Student: The target is a DUF3783 domain-containing protein from Deferribacter, possibly just one domain of it. Its sequence is: MSGKKVLACGLDGEQKDLLMDLCSQKGFDYIFAYRNQDDLLIKDILNGAGNFEKGDIHSEVLIMFAGAEQNEIIDFIESYKKVDLPKPLFCMVTEHNLNWSLKELLDHLVKEREEVKRYMQNRNNNK

The binder is a nanobody, numbered sequentially rather than by an antibody scheme, and starts as: DVQLQASGGGSVQAGGSLRLSCVASQNILDFISMGWYRQVPGSQRERVALINNNGAEYAGSVEGRFTISRDNAKNSIYLQMNNLKPEDSAVYYCRAVDRRIYWGQGTQVTVSS

In silico complex, binder last:
């Protein structure tokens, strides 16, 4: 089995090229997913199901790590932040989210981001 | 700002060889990657070769014929192009990446049949 992978959504053109450069430098394989794969399970996308070179691009940017150790993920994220790429939803593959559809994953991550934002605002207000 | 100076283009008969050079204005060890792209008028630039600390990668159309290398002491990368074909004719661009993408001026390669 090849080692560590990145599953990415929401990047186009030059942004995809830049992510591929970063993946190559860090020793990650990569898969780009598109809106026509929204109903596919994450595990199936990671195994190459419905992998097209083109398609409608998601409005949210996703960077999802598979098969990498925690230190490798942290190193990748720190390098990602230094390049001119949009701020993404970061996540890791888990035993649970492998069985989600791509749409379910993205919807979950967006909701989680909004909940964290509200929590941090409430903490600041209650100081 | 990063400046990239490409050279070594020219005209050659099919089956011939050329060597492209690209000199960077700063230490190339600071780049995530460097590489060569080419463009035929009316088309998008396509990746030809890339080099980083993990090694080199090539487009399938040039694998086995082209070799990218770097000389850190000279802040340079090279593209050795062997067994050139008419379809290799294009403007070749040096590219470097750190925070963003930097492009050199193009150098024309023309392969006659």
């Amino acid at each position: 089995m090849s080692g560590k992978k990145v599953l990415a959504c929401g990047l186009d053109g030059e942004q995809k090229d830049l992510l591929m450069d970063l993946c190559s430098q860090k020793g990650f394989d990569y898969i780009f997913a598109y809106r026509n794969q929204d109903d596919l399970l994450i595990k199936d996308i990671l195994n190459g199901a419905g992998n097209f070179e083109k398609g409608d691009i998601h409005s949210e940017v996703l960077i999802m790590f598979a098969g990498a150790e925690q230190n490798e993920i942290i190193d990748f994220i720190e390098s990602y932040k230094k390049v001119d790429l949009p701020k993404p939803l970061f996540c890791m593959v888990t035993e649970h989210n492998l069985n989600w559809s791509l749409k379910e994953l993205l919807d979950h991550l967006v909701k989680e981001r909004e909940e964290v934002k509200r929590y941090m605002q409430n903490r600041n207000n209650n100081k | 700002d990063v400046q990239l100076q490409a050279s070594g283009g020219g005209s050659v008969q099919a089956g011939g060889s050329l060597r492209l050079s690209c000199v960077a204005s700063q230490n190339i060890l600071d780049f995530i990657s460097m590489g060569w792209y080419r463009q035929v008028p009316g088309s998008q630039r396509e990746r030809v070769a890339l080099i980083n600390n993990n090694g080199a990668e090539y487009a399938g159309s040039v694998e086995g014929r082209f070799t990218i290398s770097r000389d850190n002491a000279k802040n340079s990368i090279y593209l050795q192009m062997n067994n050139l074909k008419p379809e290799d004719s294009a403007v070749y661009y040096c590219r470097a990446v750190d925070r963003r993408i930097y492009w050199g001026q193009g150098t024309q390669v023309t392969v006659s049949s």

Where is the site?

Tutor: It spans target E14, D17, L18, D21, L22, S24, Q25 and K82 in helices, and G27, V83 and D84 in loops. All structures and binding changes here are computed, not observed.

Student: Binder R99, in CDR3, forms a salt bridge and a backbone hydrogen bond with target D84, and bonds to the target's K82 backbone. Gain, loss or no change from R99D?

Tutor: A large predicted loss, with no reliable placement of the binder. Aspartate probably turns attraction to target D84 into repulsion.

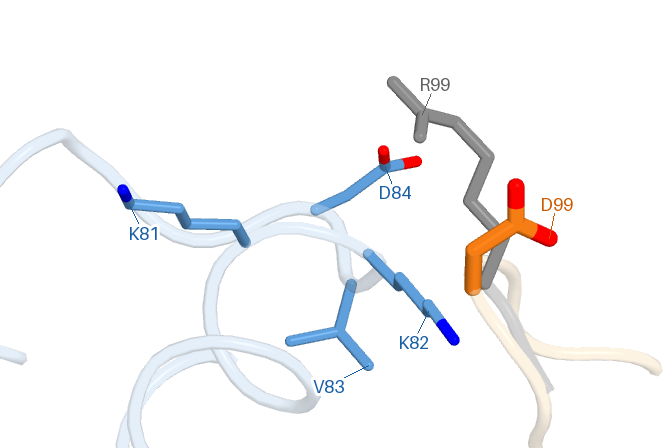
R99D overlaid on the earlier pose near target K82 and D84, with the old side chain gray, the new orange and target residues blue. Each close-up shows one of several predicted models, with close polar atoms joined by dashes; the description keeps to bonds found in a majority of the models.

Student: In CDR1, I32 rests against target D21 and Q25, and F31 grazes Q25; CDR3's R100 grazes target D84. Would F31N+I32N+R100H make the complex more or less stable?

Tutor: Much less stable, the model predicts, and the pose is uncertain. Losing hydrophobic CDR1 surface may matter, but the mutations can't be separated.

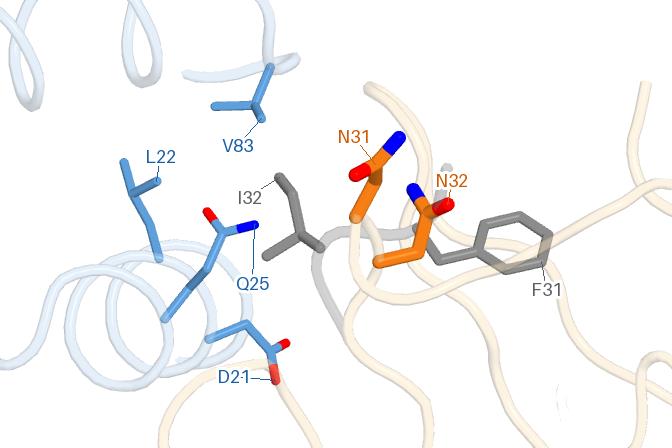
F31N and I32N overlaid on the earlier pose near target D21 and Q25.

Student: I32T+S33F+D98N also changes CDR1's S33, which hydrogen-bonds to target D21, and CDR3's D98, which brushes target V83. Keep or drop?

Tutor: Drop it; predicted binding suffers badly, with no dependable pose. Among other possibilities, phenylalanine cannot supply serine's hydrogen bond and may crowd target D21.

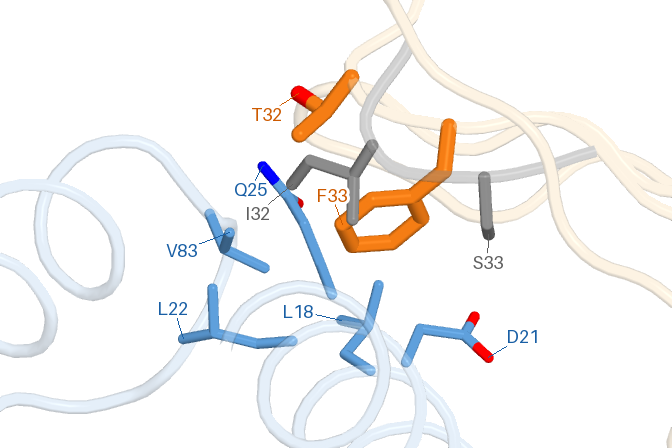
I32T and S33F near target D21, L22 and Q25.

Student: CDR3's R95 forms a salt bridge with target D21. What comes of R95A+D98Y+R99L, which also replaces the residues facing target V83 and D84?

Tutor: A large computed loss and no settled pose. Removing both arginines plausibly costs the charge pairing with this acidic surface.

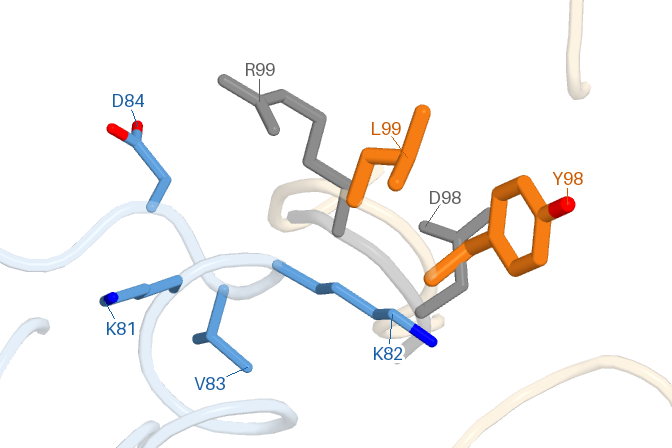
R99L and D98Y near target V83 and D84.

Student: N54, in CDR2, hydrogen-bonds to the backbone of target S24 and Q25. How stable is the complex with I32G+N54H+R100H?

Tutor: Predicted to be far less stable, with no convincing pose. Glycine removes I32's side chain and histidine may not match N54's bonding geometry; either could contribute.

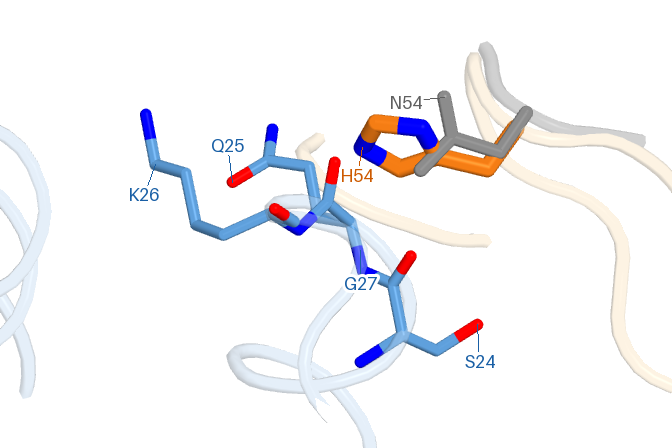
N54H overlaid on the earlier pose near target S24 and Q25.

Student: CDR3's I101 lies against target E14. Would you keep I101V?

Tutor: No; predicted binding suffers and the pose becomes doubtful. Valine is one carbon smaller and perhaps fills the space less well.

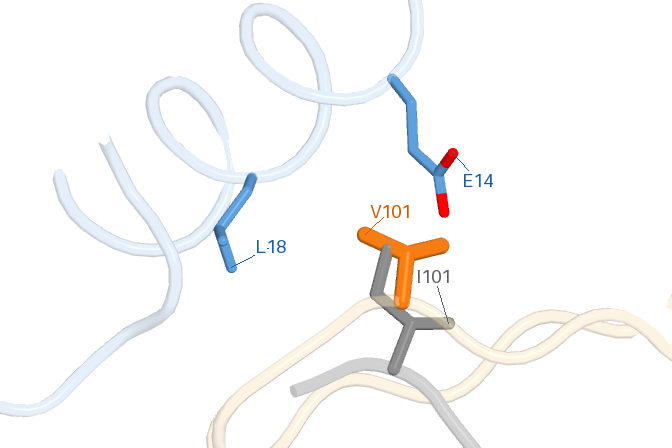
I101V near target E14 and L18.

Student: And I101N, at the same contact with target E14: gain or loss?

Tutor: A large predicted loss, without a trustworthy pose. As the polar amide fares worse than valine, this spot seems to favor nonpolar surface, perhaps against the glutamate's carbon stem.

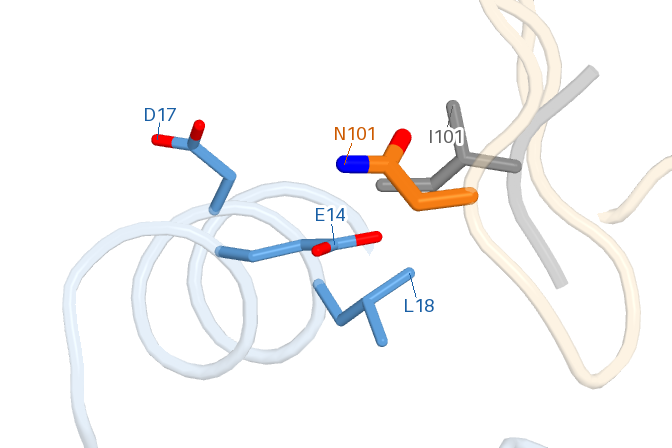
I101N near target E14, D17 and L18.

Student: S33T+N54G+I101K alters the residues meeting target D21, the S24 and Q25 backbone, and E14. More or less stable?

Tutor: Far less stable in the prediction, and not reliably docked. Lysine might pair with target E14, but any such benefit doesn't rescue this combination.

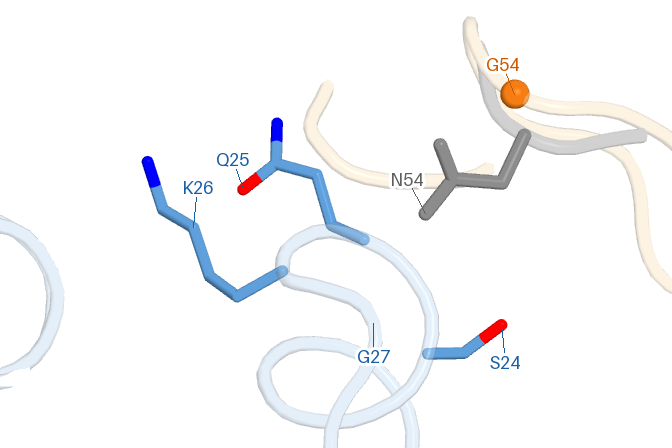
N54G overlaid on the earlier pose near target S24 and Q25.

Student: CDR2's L50 skims target D21 and S24. Keep or drop L50F+N54E+I101A?

Tutor: Drop it; modelled binding falls sharply and no clear pose emerges. Glutamate cannot donate hydrogen bonds to backbone carbonyls, and alanine offers little nonpolar surface, though neither is isolated here.

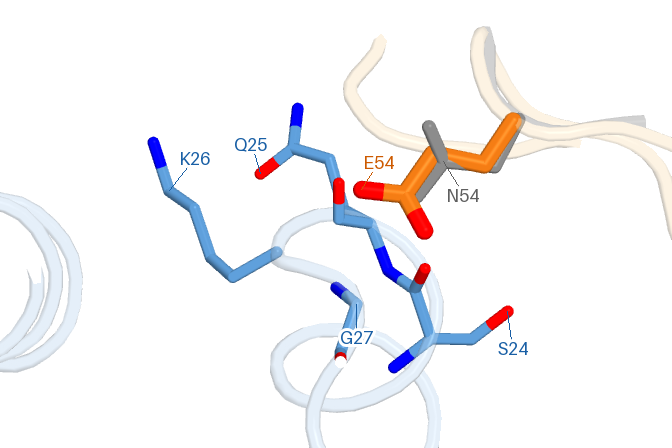
N54E overlaid on the earlier pose near target S24 and Q25.

Student: CDR2's N52 hydrogen-bonds to target S24. Gain, loss or no change from N52R?

Tutor: A large predicted loss, with the placement unresolved. Arginine may be too long to fit beside the target helix.

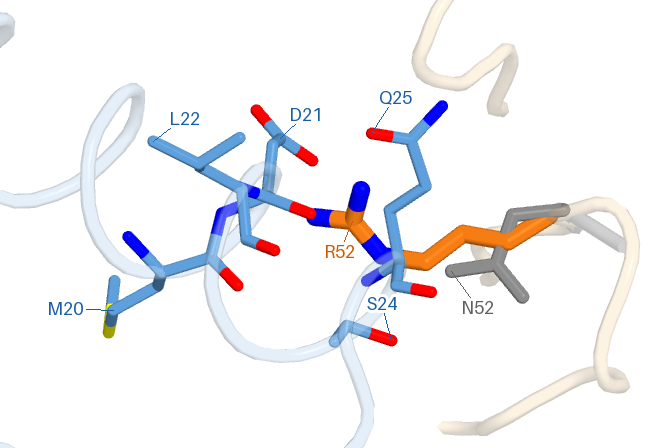
N52R overlaid on the earlier pose near target D21, S24 and Q25.

Student: If N52S replaces that same partner of target S24, is the complex more or less stable?

Tutor: More stable, by prediction, making this the best design so far. S52 gives up the hydrogen bond and nestles against target Q25. Binder N54 now leans on Q25 too, and I101 reaches target L18. The smaller side chain probably lets the surfaces settle closer.

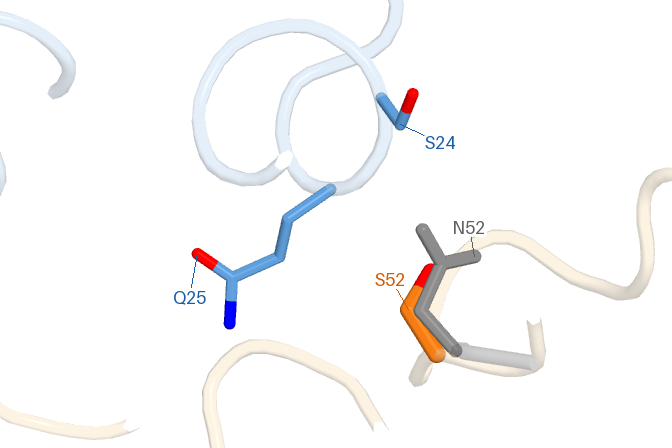
N52S near target S24 and Q25.

Student: With N52S carried forward, I101 touches target E14 and L18. Keep or drop I101L?

Tutor: Drop it; predicted binding weakens. Leucine touches the same residues, so the contacts don't explain it. Isoleucine's branching may simply fit better.

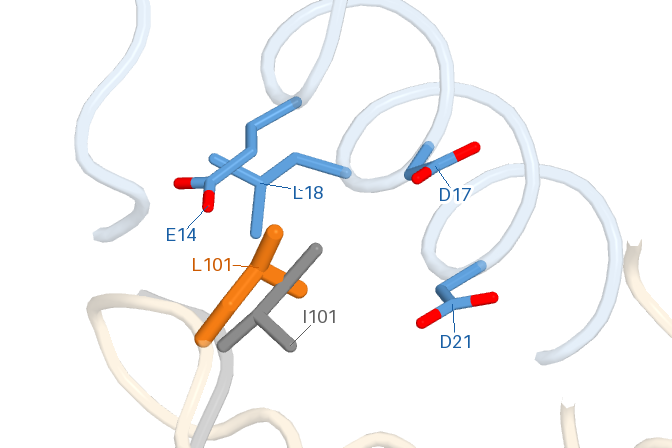
I101L near target E14 and L18.

Student: S52D+R99Y+I101S changes the contacts with target Q25, D84, E14 and L18. Gain or loss?

Tutor: A large modelled loss, with no credible pose. The missing salt bridge, added negative charge and lost nonpolar contact could all contribute.

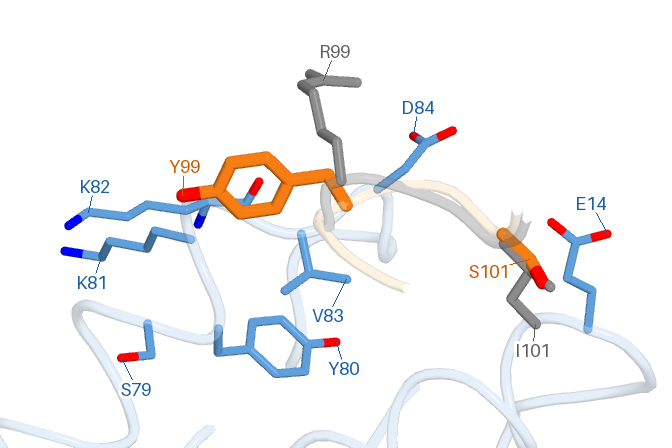
R99Y and I101S overlaid on the earlier pose near target D84 and E14.

Student: Binder E57 hydrogen-bonds to target S24, L50 skims that helix, and S52 meets target Q25. What does L50T+S52K+E57L do to stability?

Tutor: It is predicted to fall steeply, leaving the pose uncertain. Lysine may crowd position 52, as suspected for arginine, and leucine cannot make E57's hydrogen bond.

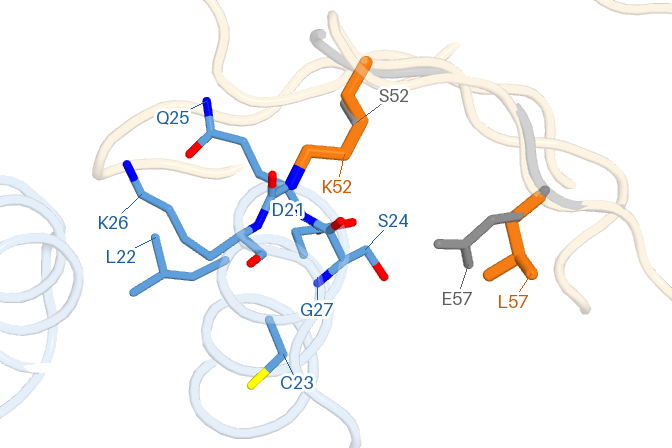
S52K and E57L overlaid on the earlier pose near target S24 and Q25.

Student: Binder D98 only brushes target V83. Keep or drop D98A?

Tutor: Keep it; predicted binding improves, so it joins N52S in the best design so far. A98 still only brushes V83, while binder I32 gains contact with target L22. Shedding a negative charge near an acidic surface may help.

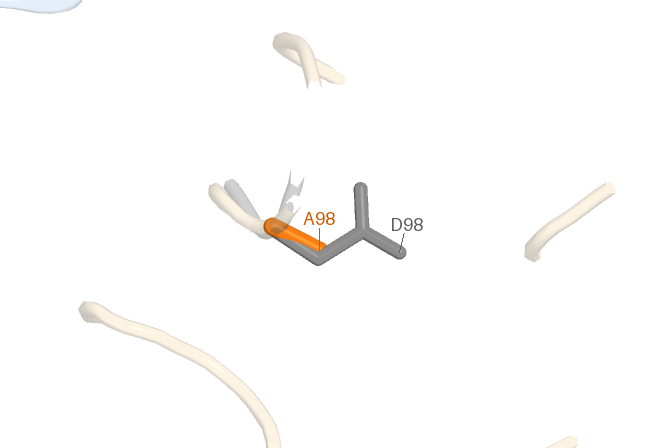
D98A, with no target residue close enough to be drawn.

Student: Binder L29 and N53 have no lasting target contact, and R100 grazes target E14, L18 and D84. Gain, loss or no change from L29F+N53S+R100K?

Tutor: A predicted gain, and all three carry forward. F29 still makes no lasting contact, S53 skims target Q25, and K100 keeps arginine's light contacts. That hardly explains the gain, and no one mutation can take credit.

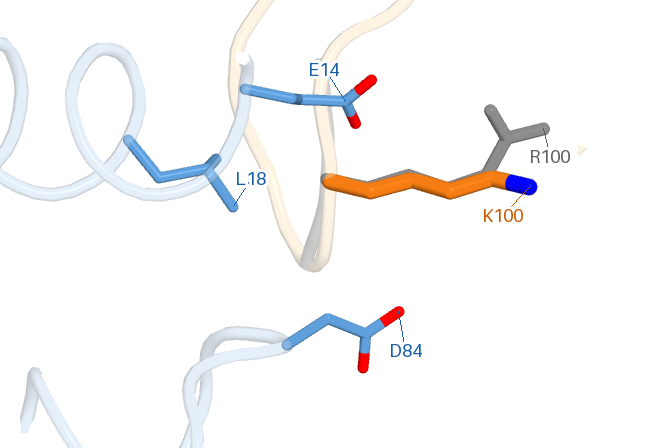
R100K near target E14, L18 and D84.

Student: I32 now sits against target D21, L22, Q25 and V83. More or less stable with I32G alone?

Tutor: Far less stable, the model says, with no secure pose. Glycine probably leaves a gap over target L22 and V83 and may loosen CDR1.

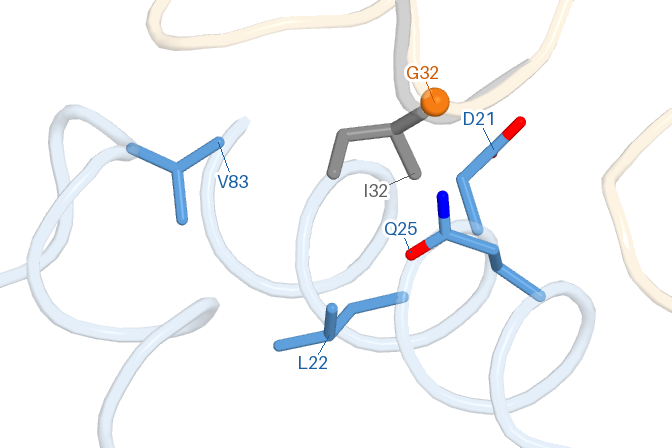
I32G overlaid on the earlier pose near target D21, L22, Q25 and V83.

Student: S33 touches and hydrogen-bonds to target D21. Would you keep S33A?

Tutor: No; predicted binding suffers. A33 has no lasting target contact. Since only a hydroxyl is removed, its hydrogen bond probably matters.

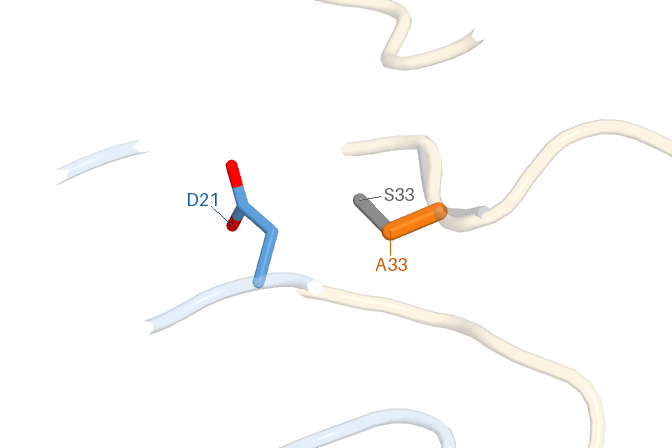
S33A near target D21.

Student: CDR3's V97 rests against target D21. Gain, loss or no change from V97A?

Tutor: Essentially no predicted change, so V97 stays. Alanine still meets D21, and binder I101 picks up target D17. Valine's extra bulk seems dispensable.

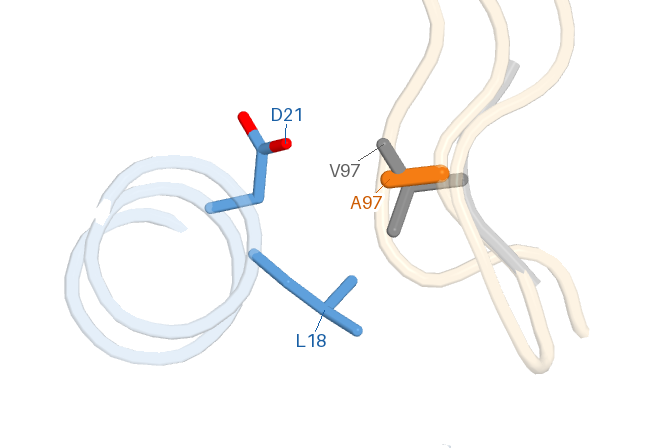
V97A near target L18 and D21.

Student: Which design is best overall?

Tutor: The one carrying L29F+N52S+N53S+D98A+R100K. It is predicted to bind far better than the start, with a confidently modelled interface. Its sequence is: DVQLQASGGGSVQAGGSLRLSCVASQNIFDFISMGWYRQVPGSQRERVALISSNGAEYAGSVEGRFTISRDNAKNSIYLQMNNLKPEDSAVYYCRAVARKIYWGQGTQVTVSS

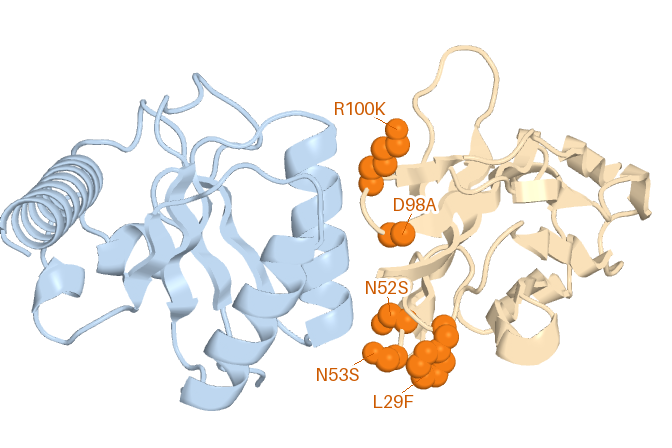
The final complex, with the target pale blue, the binder pale orange and side chains that differ from the start as orange spheres.

Student: What does this target want from a binder?

Tutor: The predictions favor meeting its acidic residues with positive charges and hydrogen bond donors: R99 for target D84, and S33 and R95 for target D21, although R95 is never changed alone. They favor isoleucine at binder position 32, covering target L22 and V83, and at 101, against target E14 and L18, where even valine and leucine fall short.

Beside target S24 and Q25, they favor a small serine at 52. Binder N54 and E57 supply hydrogen bonds there, though their individual worth is untested. Alanine is preferred to aspartate at 98 and tolerated at 97.

They disfavor negative charge at 99, long side chains at 52, losing the hydroxyl at 33, stripping the side chain from 32, and making 101 smaller or polar.